Substitutions in a nanobody against a MazF family regulator

The target was a MazF family transcriptional regulator from a marine sediment metagenome.

Target sequence: MELRRGHIISINKKEWQHSKSKPYRPALVVIEGKGEYTIAAPITHVKKRNKYCIEIHSPDDLVEGSLKYKVSYIKVNDTQPISNKSIRKIIGRINQEKIKEVLTILDEILEKKLIK

Starting nanobody, numbered sequentially rather than by an antibody scheme: QVQLVESGGGLVQAGGSLRLSCAASGRTFPPLLMGWFRQAPGKEREFVAAITWVLGSTYYADSVKGRFTISRDNAKNTVYLQMNSLKPEDTAVYYCAAEYSVDDPDGYAEDDFYWGQGTQVTVSS

Modelled complex:
Amino acid sequence: MELRRGHIISINKKEWQHSKSKPYRPALVVIEGKGEYTIAAPITHVKKRNKYCIEIHSPDDLVEGSLKYKVSYIKVNDTQPISNKSIRKIIGRINQEKIKEVLTILDEILEKKLIK
Amino acid sequence: QVQLVESGGGLVQAGGSLRLSCAASGRTFPPLLMGWFRQAPGKEREFVAAITWVLGSTYYADSVKGRFTISRDNAKNTVYLQMNSLKPEDTAVYYCAAEYSVDDPDGYAEDDFYWGQGTQVTVSS
Repeated sequence: MELRRGHIISINKKEWQHSKSKPYRPALVVIEGKGEYTIAAPITHVKKRNKYCIEIHSPDDLVEGSLKYKVSYIKVNDTQPISNKSIRKIIGRINQEKIKEVLTILDEILEKKLIK
Repeated sequence: QVQLVESGGGLVQAGGSLRLSCAASGRTFPPLLMGWFRQAPGKEREFVAAITWVLGSTYYADSVKGRFTISRDNAKNTVYLQMNSLKPEDTAVYYCAAEYSVDDPDGYAEDDFYWGQGTQVTVSS
């Protein structure tokens, strides 16, 4: 599959769960990798107080596909490499306005690491 | 395993110029940010300059603004620091730094950066 920035993907969680929870979670592609890894931010339906989490409204903020919940949250402050083997499929794509919002927040987080 | 390989340090007269390079290897994906810190003897390591990978935003310490320029080559995962109008107070070991994730929720972990071994810059009067 060809991944691009702004794709919403379904990924297998690294942590195994014994509960009734589903083992796959949505994530946003931030930087597509050329090999084994992709840089992604997790998406959750659980509201977070963290100022680095961005609301997504399905379908209003999507140009393709859908999310299970009407409102979800991109955890920009948890952007990290994920193995391409953990990616099951592409489930949607956010619009350009949301992509820019995510990238602006990511730069803000990175800038804060410099000031310490 | 990530490796940062620095080059370009040396001895230069005040008012002169040097260009530092740092190449990142060991990952099949680019870093989120690369930059430079420096440490003079008996002082704490201090921020010099950084560039983010996606937006290309640049950041500079006040002491180097207008004199230093950071740039990158995306294809090579390499960052450059052009240092002009060098002063004796710029004398330090310069360290390349790279960040690949932000999985610390508040960003308080100071050891999240990968670091190079450092390159000496000495500015004589």

All structures and outcomes here were predicted by computer, and none was measured.

The first variant was Y108D, in CDR3, where the binder's Tyr108 had no lasting target contact. It was predicted to leave binding unchanged and was not kept. The aspartate found no partner either.

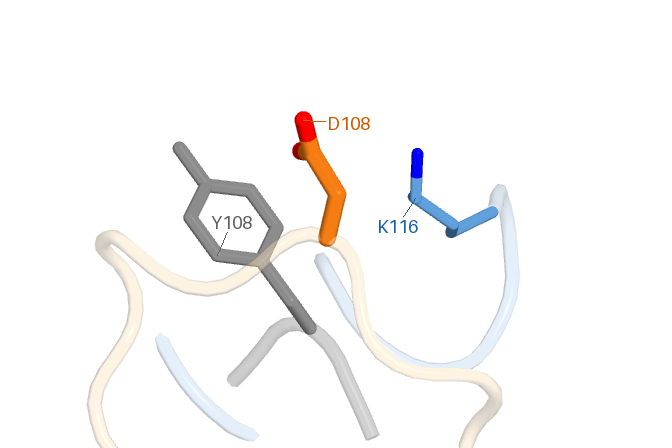
Y108D near target Lys116, with the old side chain gray, the new one orange and the target blue. Only one of the repeated predictions is pictured each time, with dashes for its possible hydrogen bonds; a bond that most other predictions lack is treated as absent in the text.

In L33T+L55M+Y100I+V102K, binder Leu33 had touched target Leu110 and Leu114, and binder Leu55 target Leu103 and Asp107. Binder Tyr100 had grazed target Ile39 and Pro81, while Val102 had lain against target Asn77, Thr79, Leu106, Ile109 and Leu110. Predicted binding fell sharply, and no reliable complex emerged. A charged lysine in Val102's largely nonpolar site was one plausible cause.

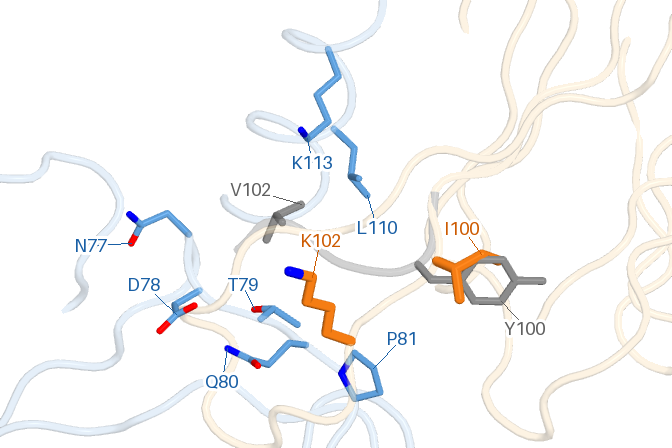
V102K and Y100I laid onto the earlier pose, with target Asn77 to Pro81, Leu110 and Lys113.

D104N changed a CDR3 aspartate that had only brushed target Asn77. Its modelled effect was to strengthen binding, and it became the incumbent. Asparagine made the same faint contact, so the contacts did not explain the gain.

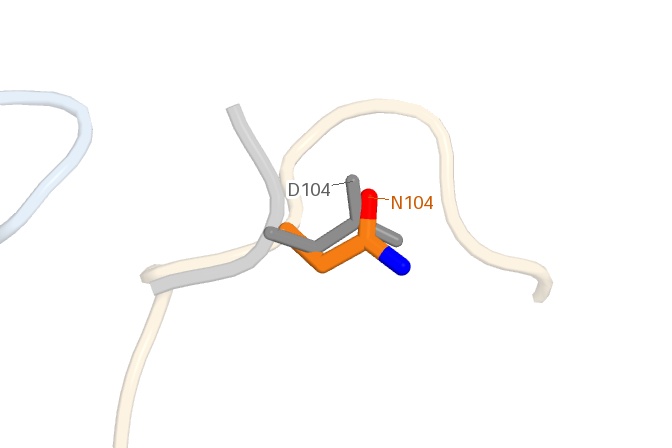
D104N, with no target residue close enough to draw.

L33V shortened the CDR1 leucine resting on target Leu110 and Leu114. It left the predicted hold much looser than the incumbent's. Valine reached only Leu110, suggesting that this position needed enough length to span both helix leucines.

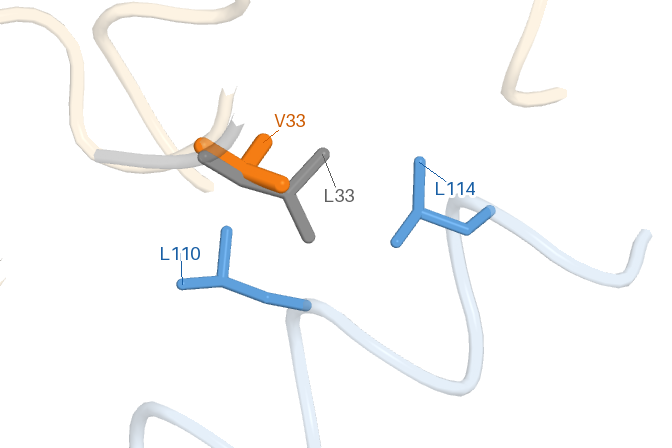
L33V with target Leu110 and Leu114.

S57T replaced a CDR2 serine hydrogen-bonded to target Asp107. It was predicted to make little difference and was set aside. Threonine kept the bond, as its hydroxyl would allow.

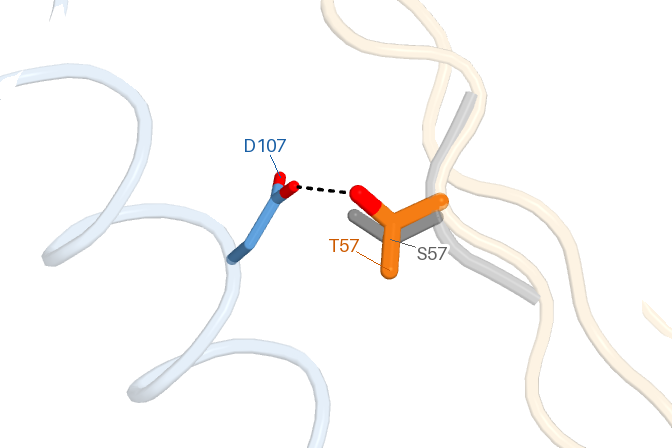
S57T with target Asp107.

L33I+D103Y+D112N altered the binder's Leu33, against target Leu110 and Leu114; its Asp103, near the like-charged target Asp78; and its Asp112, salt-bridged to target Lys113. Computed binding stayed about level, and the incumbent stood. Isoleucine reached both leucines and tyrosine met target Asp78 and Gln80, but the salt bridge went. Gains and losses may have cancelled.

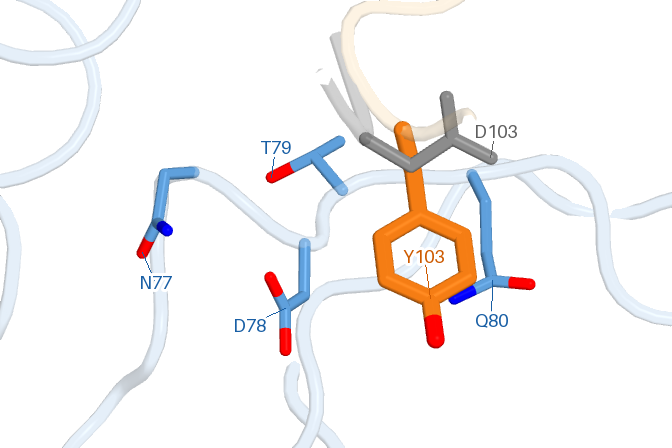
D103Y with target Asn77 to Gln80.

T52A removed a CDR2 threonine that had both touched and hydrogen-bonded to target Asp107. The predicted effect was to weaken binding greatly. Alanine only skimmed target Asp107 and Leu110. The threonine's hydroxyl and close fit probably both mattered, and a new bond from binder Tyr59 to the Asp107 backbone did not compensate.

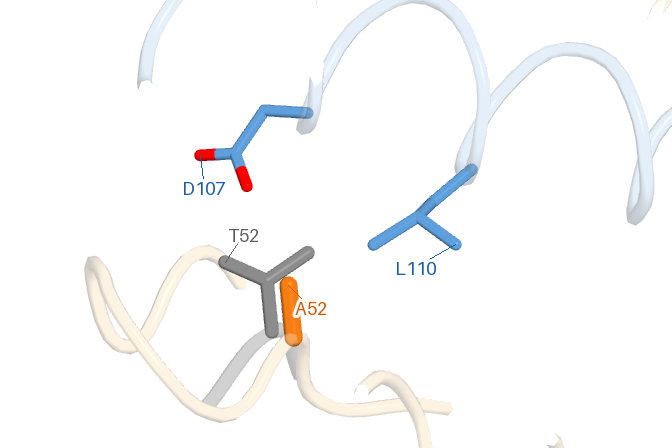
T52A with target Asp107 and Leu110.

In Y59E+A109S+D112L, binder Tyr59 had lain against target Glu111 and Leu114, binder Ala109 had grazed target Lys113, and Asp112 had formed the salt bridge to that lysine. The expected hold became far looser, with no dependable docking. Trading an aromatic ring for a carboxylate near the target's acidic residues may have contributed.

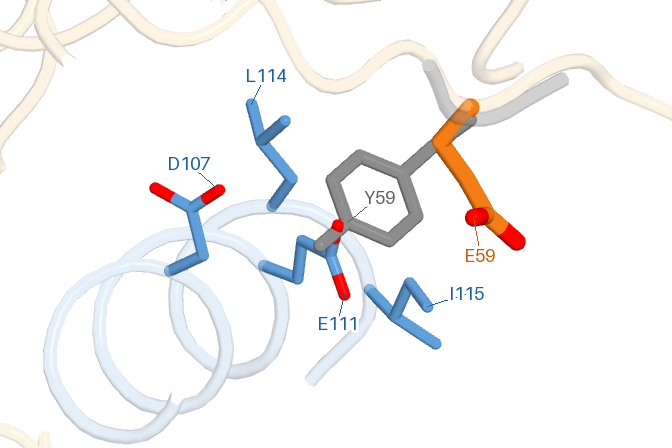
Y59E with target Asp107, Glu111, Leu114 and Ile115.

W53H changed a CDR2 tryptophan in marginal contact with target Ile31. It was predicted to strengthen binding and became the incumbent. Histidine settled against Ile31, perhaps because the smaller ring fitted more easily.

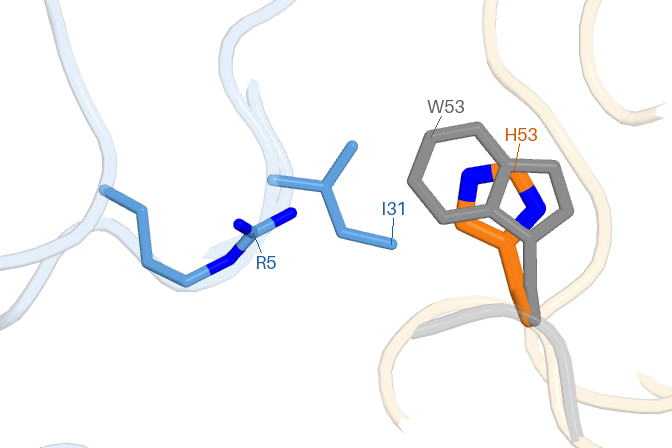
W53H with target Arg5 and Ile31.

S57G+Y59D+S101T+G107S involved binder Ser57, bonded to target Asp107; binder Tyr59, against target Glu111 and Leu114; binder Ser101, against target Gln80; and binder Gly107, which lacked a regular partner. Modelled binding was greatly reduced, and the binder could not be placed with confidence. A lost hydroxyl and an added acid beside target Asp107 were likely suspects, though neither was tested alone.

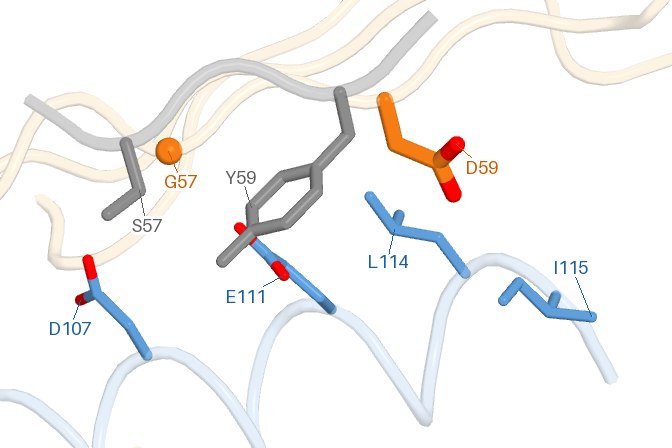
Y59D and S57G with target Asp107, Glu111, Leu114 and Ile115.

A50I+V54E+Y59A changed three CDR2 residues. Ala50 had touched target Leu114, Val54 target Arg5, Ile31 and Leu103, and Tyr59 target Glu111 and Leu114. The computed effect was a severe weakening, without a credible bound structure. Crowding at position 50, a partly buried charge at 54 or the missing ring at 59 could each have been responsible.

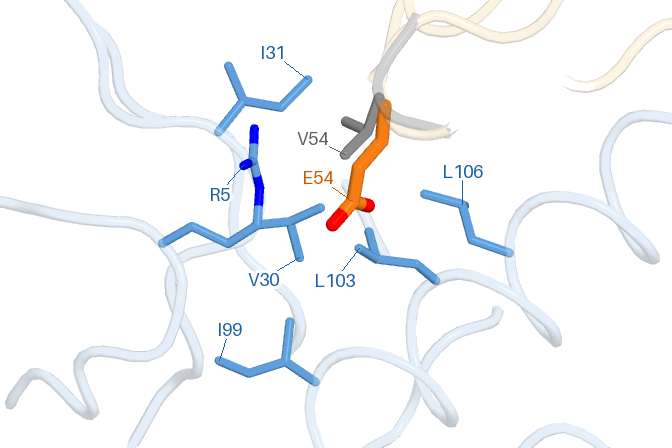
V54E laid onto the earlier pose, with target Arg5, Val30, Ile31, Ile99, Leu103 and Leu106.

V54P altered that same binder valine, seated among target Arg5, Ile31 and Leu103. It left the predicted hold looser. Proline kept Arg5 and Leu103 but lost Ile31, so valine's shape probably suited the site better.

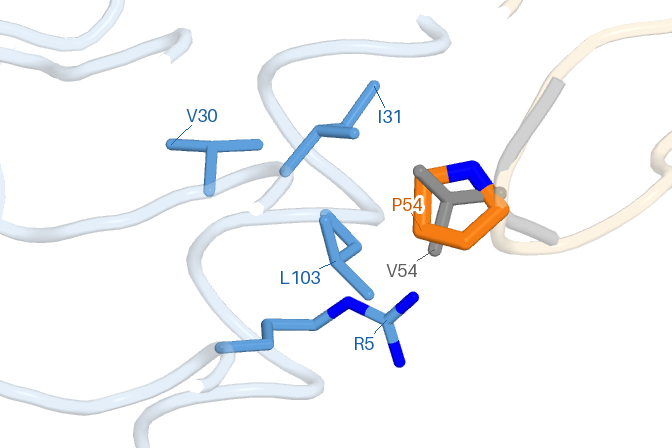
V54P with target Arg5, Val30, Ile31 and Leu103.

L55H replaced the CDR2 leucine lying against target Leu103 and Asp107. It was predicted to weaken binding markedly. Histidine kept both contacts and added a hydrogen bond to Asp107, while binder Thr52 lost its packing against that aspartate. The polar ring may have disturbed an arrangement worth more than the extra bond.

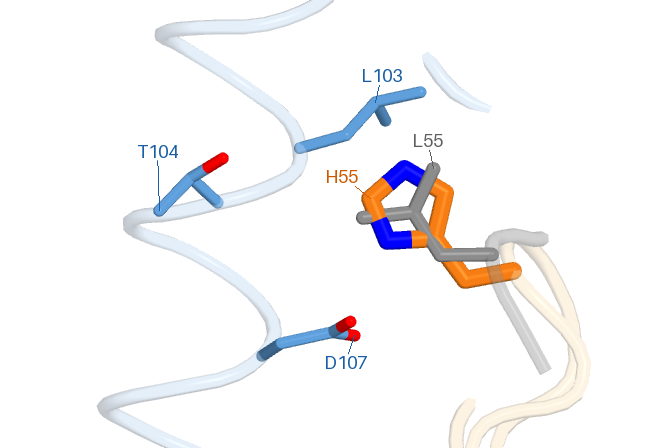
L55H with target Leu103, Thr104 and Asp107.

In F29V+G107T+Y108R, CDR1 Phe29 had touched target Tyr37, Ile39 and Pro81, while binder Gly107 and Tyr108 had no stable partners. Predicted binding improved, giving a new incumbent. Val29 met target Ile31, Gly33, Tyr37, Thr38 and Ile39, and binder Thr28 gained a hydrogen bond to the backbone of target Glu36. Binder Arg108 reached target Lys116, while Thr107 stayed free. The smaller valine may have let CDR1 sit closer, but its share was not isolated.

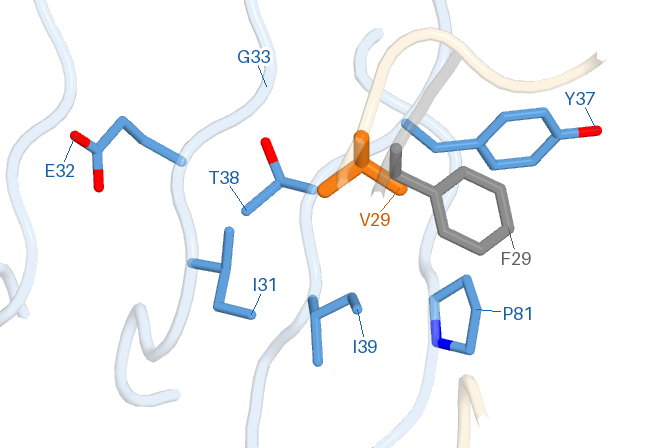
F29V with target Ile31 to Gly33, Tyr37 to Ile39, and Pro81.

P31L+V54I+R108L changed binder Pro31, which had brushed target Ile31; binder Val54, against target Arg5, Ile31 and Leu103; and binder Arg108, against target Lys116. The modelled effect was a large loss of binding. Leu31 gained nothing, Ile54 exchanged target Arg5 for Leu106, and Leu108 lost its partner. Binder Thr28 and Val29 also shed contacts, suggesting that CDR1 had shifted.

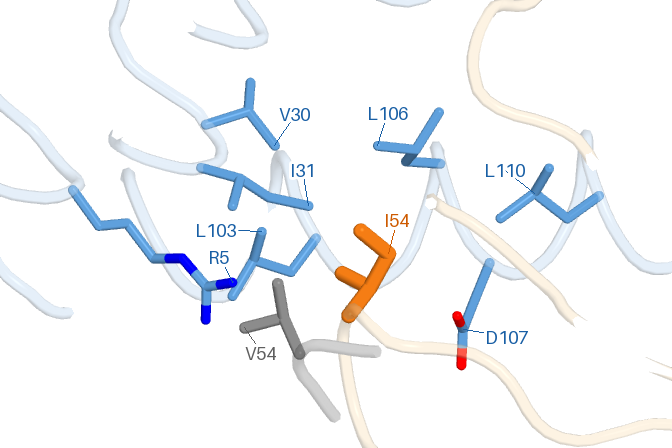
V54I with target Arg5, Val30, Ile31, Leu103, Leu106, Asp107 and Leu110.

E99L+V102A+D103F+R108Y lay entirely in CDR3. Glu99 had touched target Leu110 and salt-bridged to target Lys113. Val102 had filled its largely nonpolar site and made a backbone hydrogen bond with target Thr79, Asp103 had grazed target Asn77, and Arg108 had met target Lys116. The predicted hold was tighter, and the variant became the incumbent. Leu99 still touched Lys113, and Ala102 kept the backbone bond despite losing most of its packing. Phe103 lay against target Asp78 and Gln80, and Tyr108 against target Lys113, Leu114 and Lys116. The backbones of binder Phe103 and Asn104 bonded to Lys113, and binder Asp106 bonded to target Tyr52. The loop seemed to have spread over more of the target, with no single substitution clearly responsible.

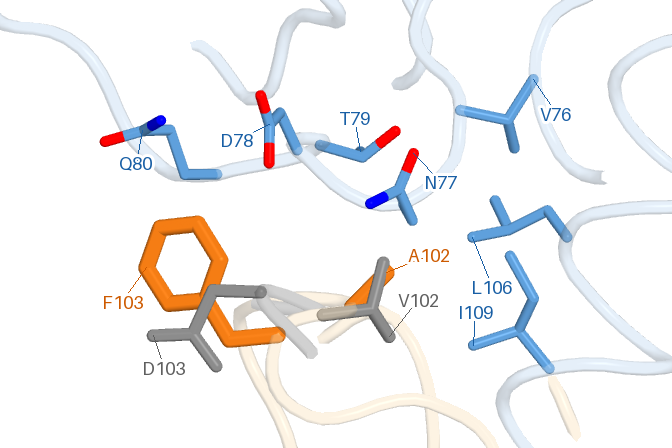
V102A and D103F with target Val76 to Gln80, Leu106 and Ile109.

In P31V+F103G+D112F, binder Pro31 had skimmed target Ile31, Phe103 had covered target Asp78 and Gln80 and bonded to target Lys113, and Asp112 had salt-bridged to that lysine. The variant was predicted to weaken binding. All three new residues made only faint contacts, and binder Val29 lost target Ile31, Gly33 and Ile39. Losing the ring and both links to Lys113 probably contributed.

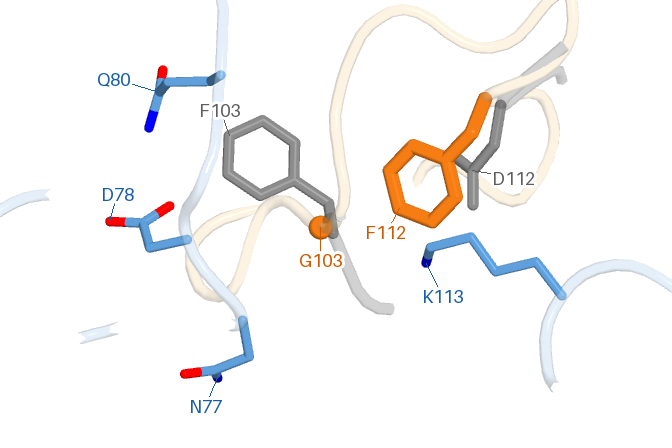
F103G and D112F with target Asn77, Asp78, Gln80 and Lys113.

The best design overall carried F29V+W53H+E99L+V102A+D103F+D104N+G107T+Y108Y's restored tyrosine at its original position, and it was predicted to bind far better than the starting nanobody.

Final sequence: QVQLVESGGGLVQAGGSLRLSCAASGRTVPPLLMGWFRQAPGKEREFVAAITHVLGSTYYADSVKGRFTISRDNAKNTVYLQMNSLKPEDTAVYYCAALYSAFNPDTYAEDDFYWGQGTQVTVSS

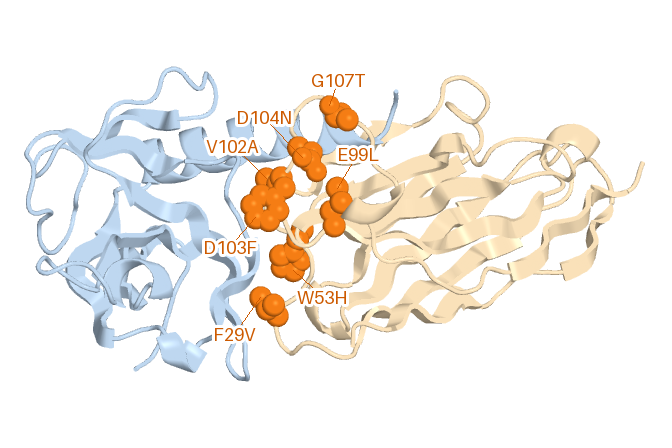
The final complex, with the target pale blue, the binder pale orange and side chains that differ from the start as orange spheres.

The predictions favored a binder that covered the target's C-terminal helix with well-fitted side chains. Target Leu110 and Leu114 called for leucine or perhaps isoleucine at binder position 33, and target Asp107 for hydroxyls at 52 and 57. Leu55 suited target Leu103, and every variant lacking Tyr59 fared badly, though always alongside other changes. Around target Ile31, the modest side chains of Val29, His53 and Val54 did well.

In CDR3, the best design combined a backbone bond from position 102 to target Thr79, aromatics at 103 and 108, a neutral amide at 104, and several polar links to target Lys113. The predictions argued against valine at 33, alanine at 52, proline at 54 and histidine at 55, and less certainly against acids at 54 or 59 and lysine at 102.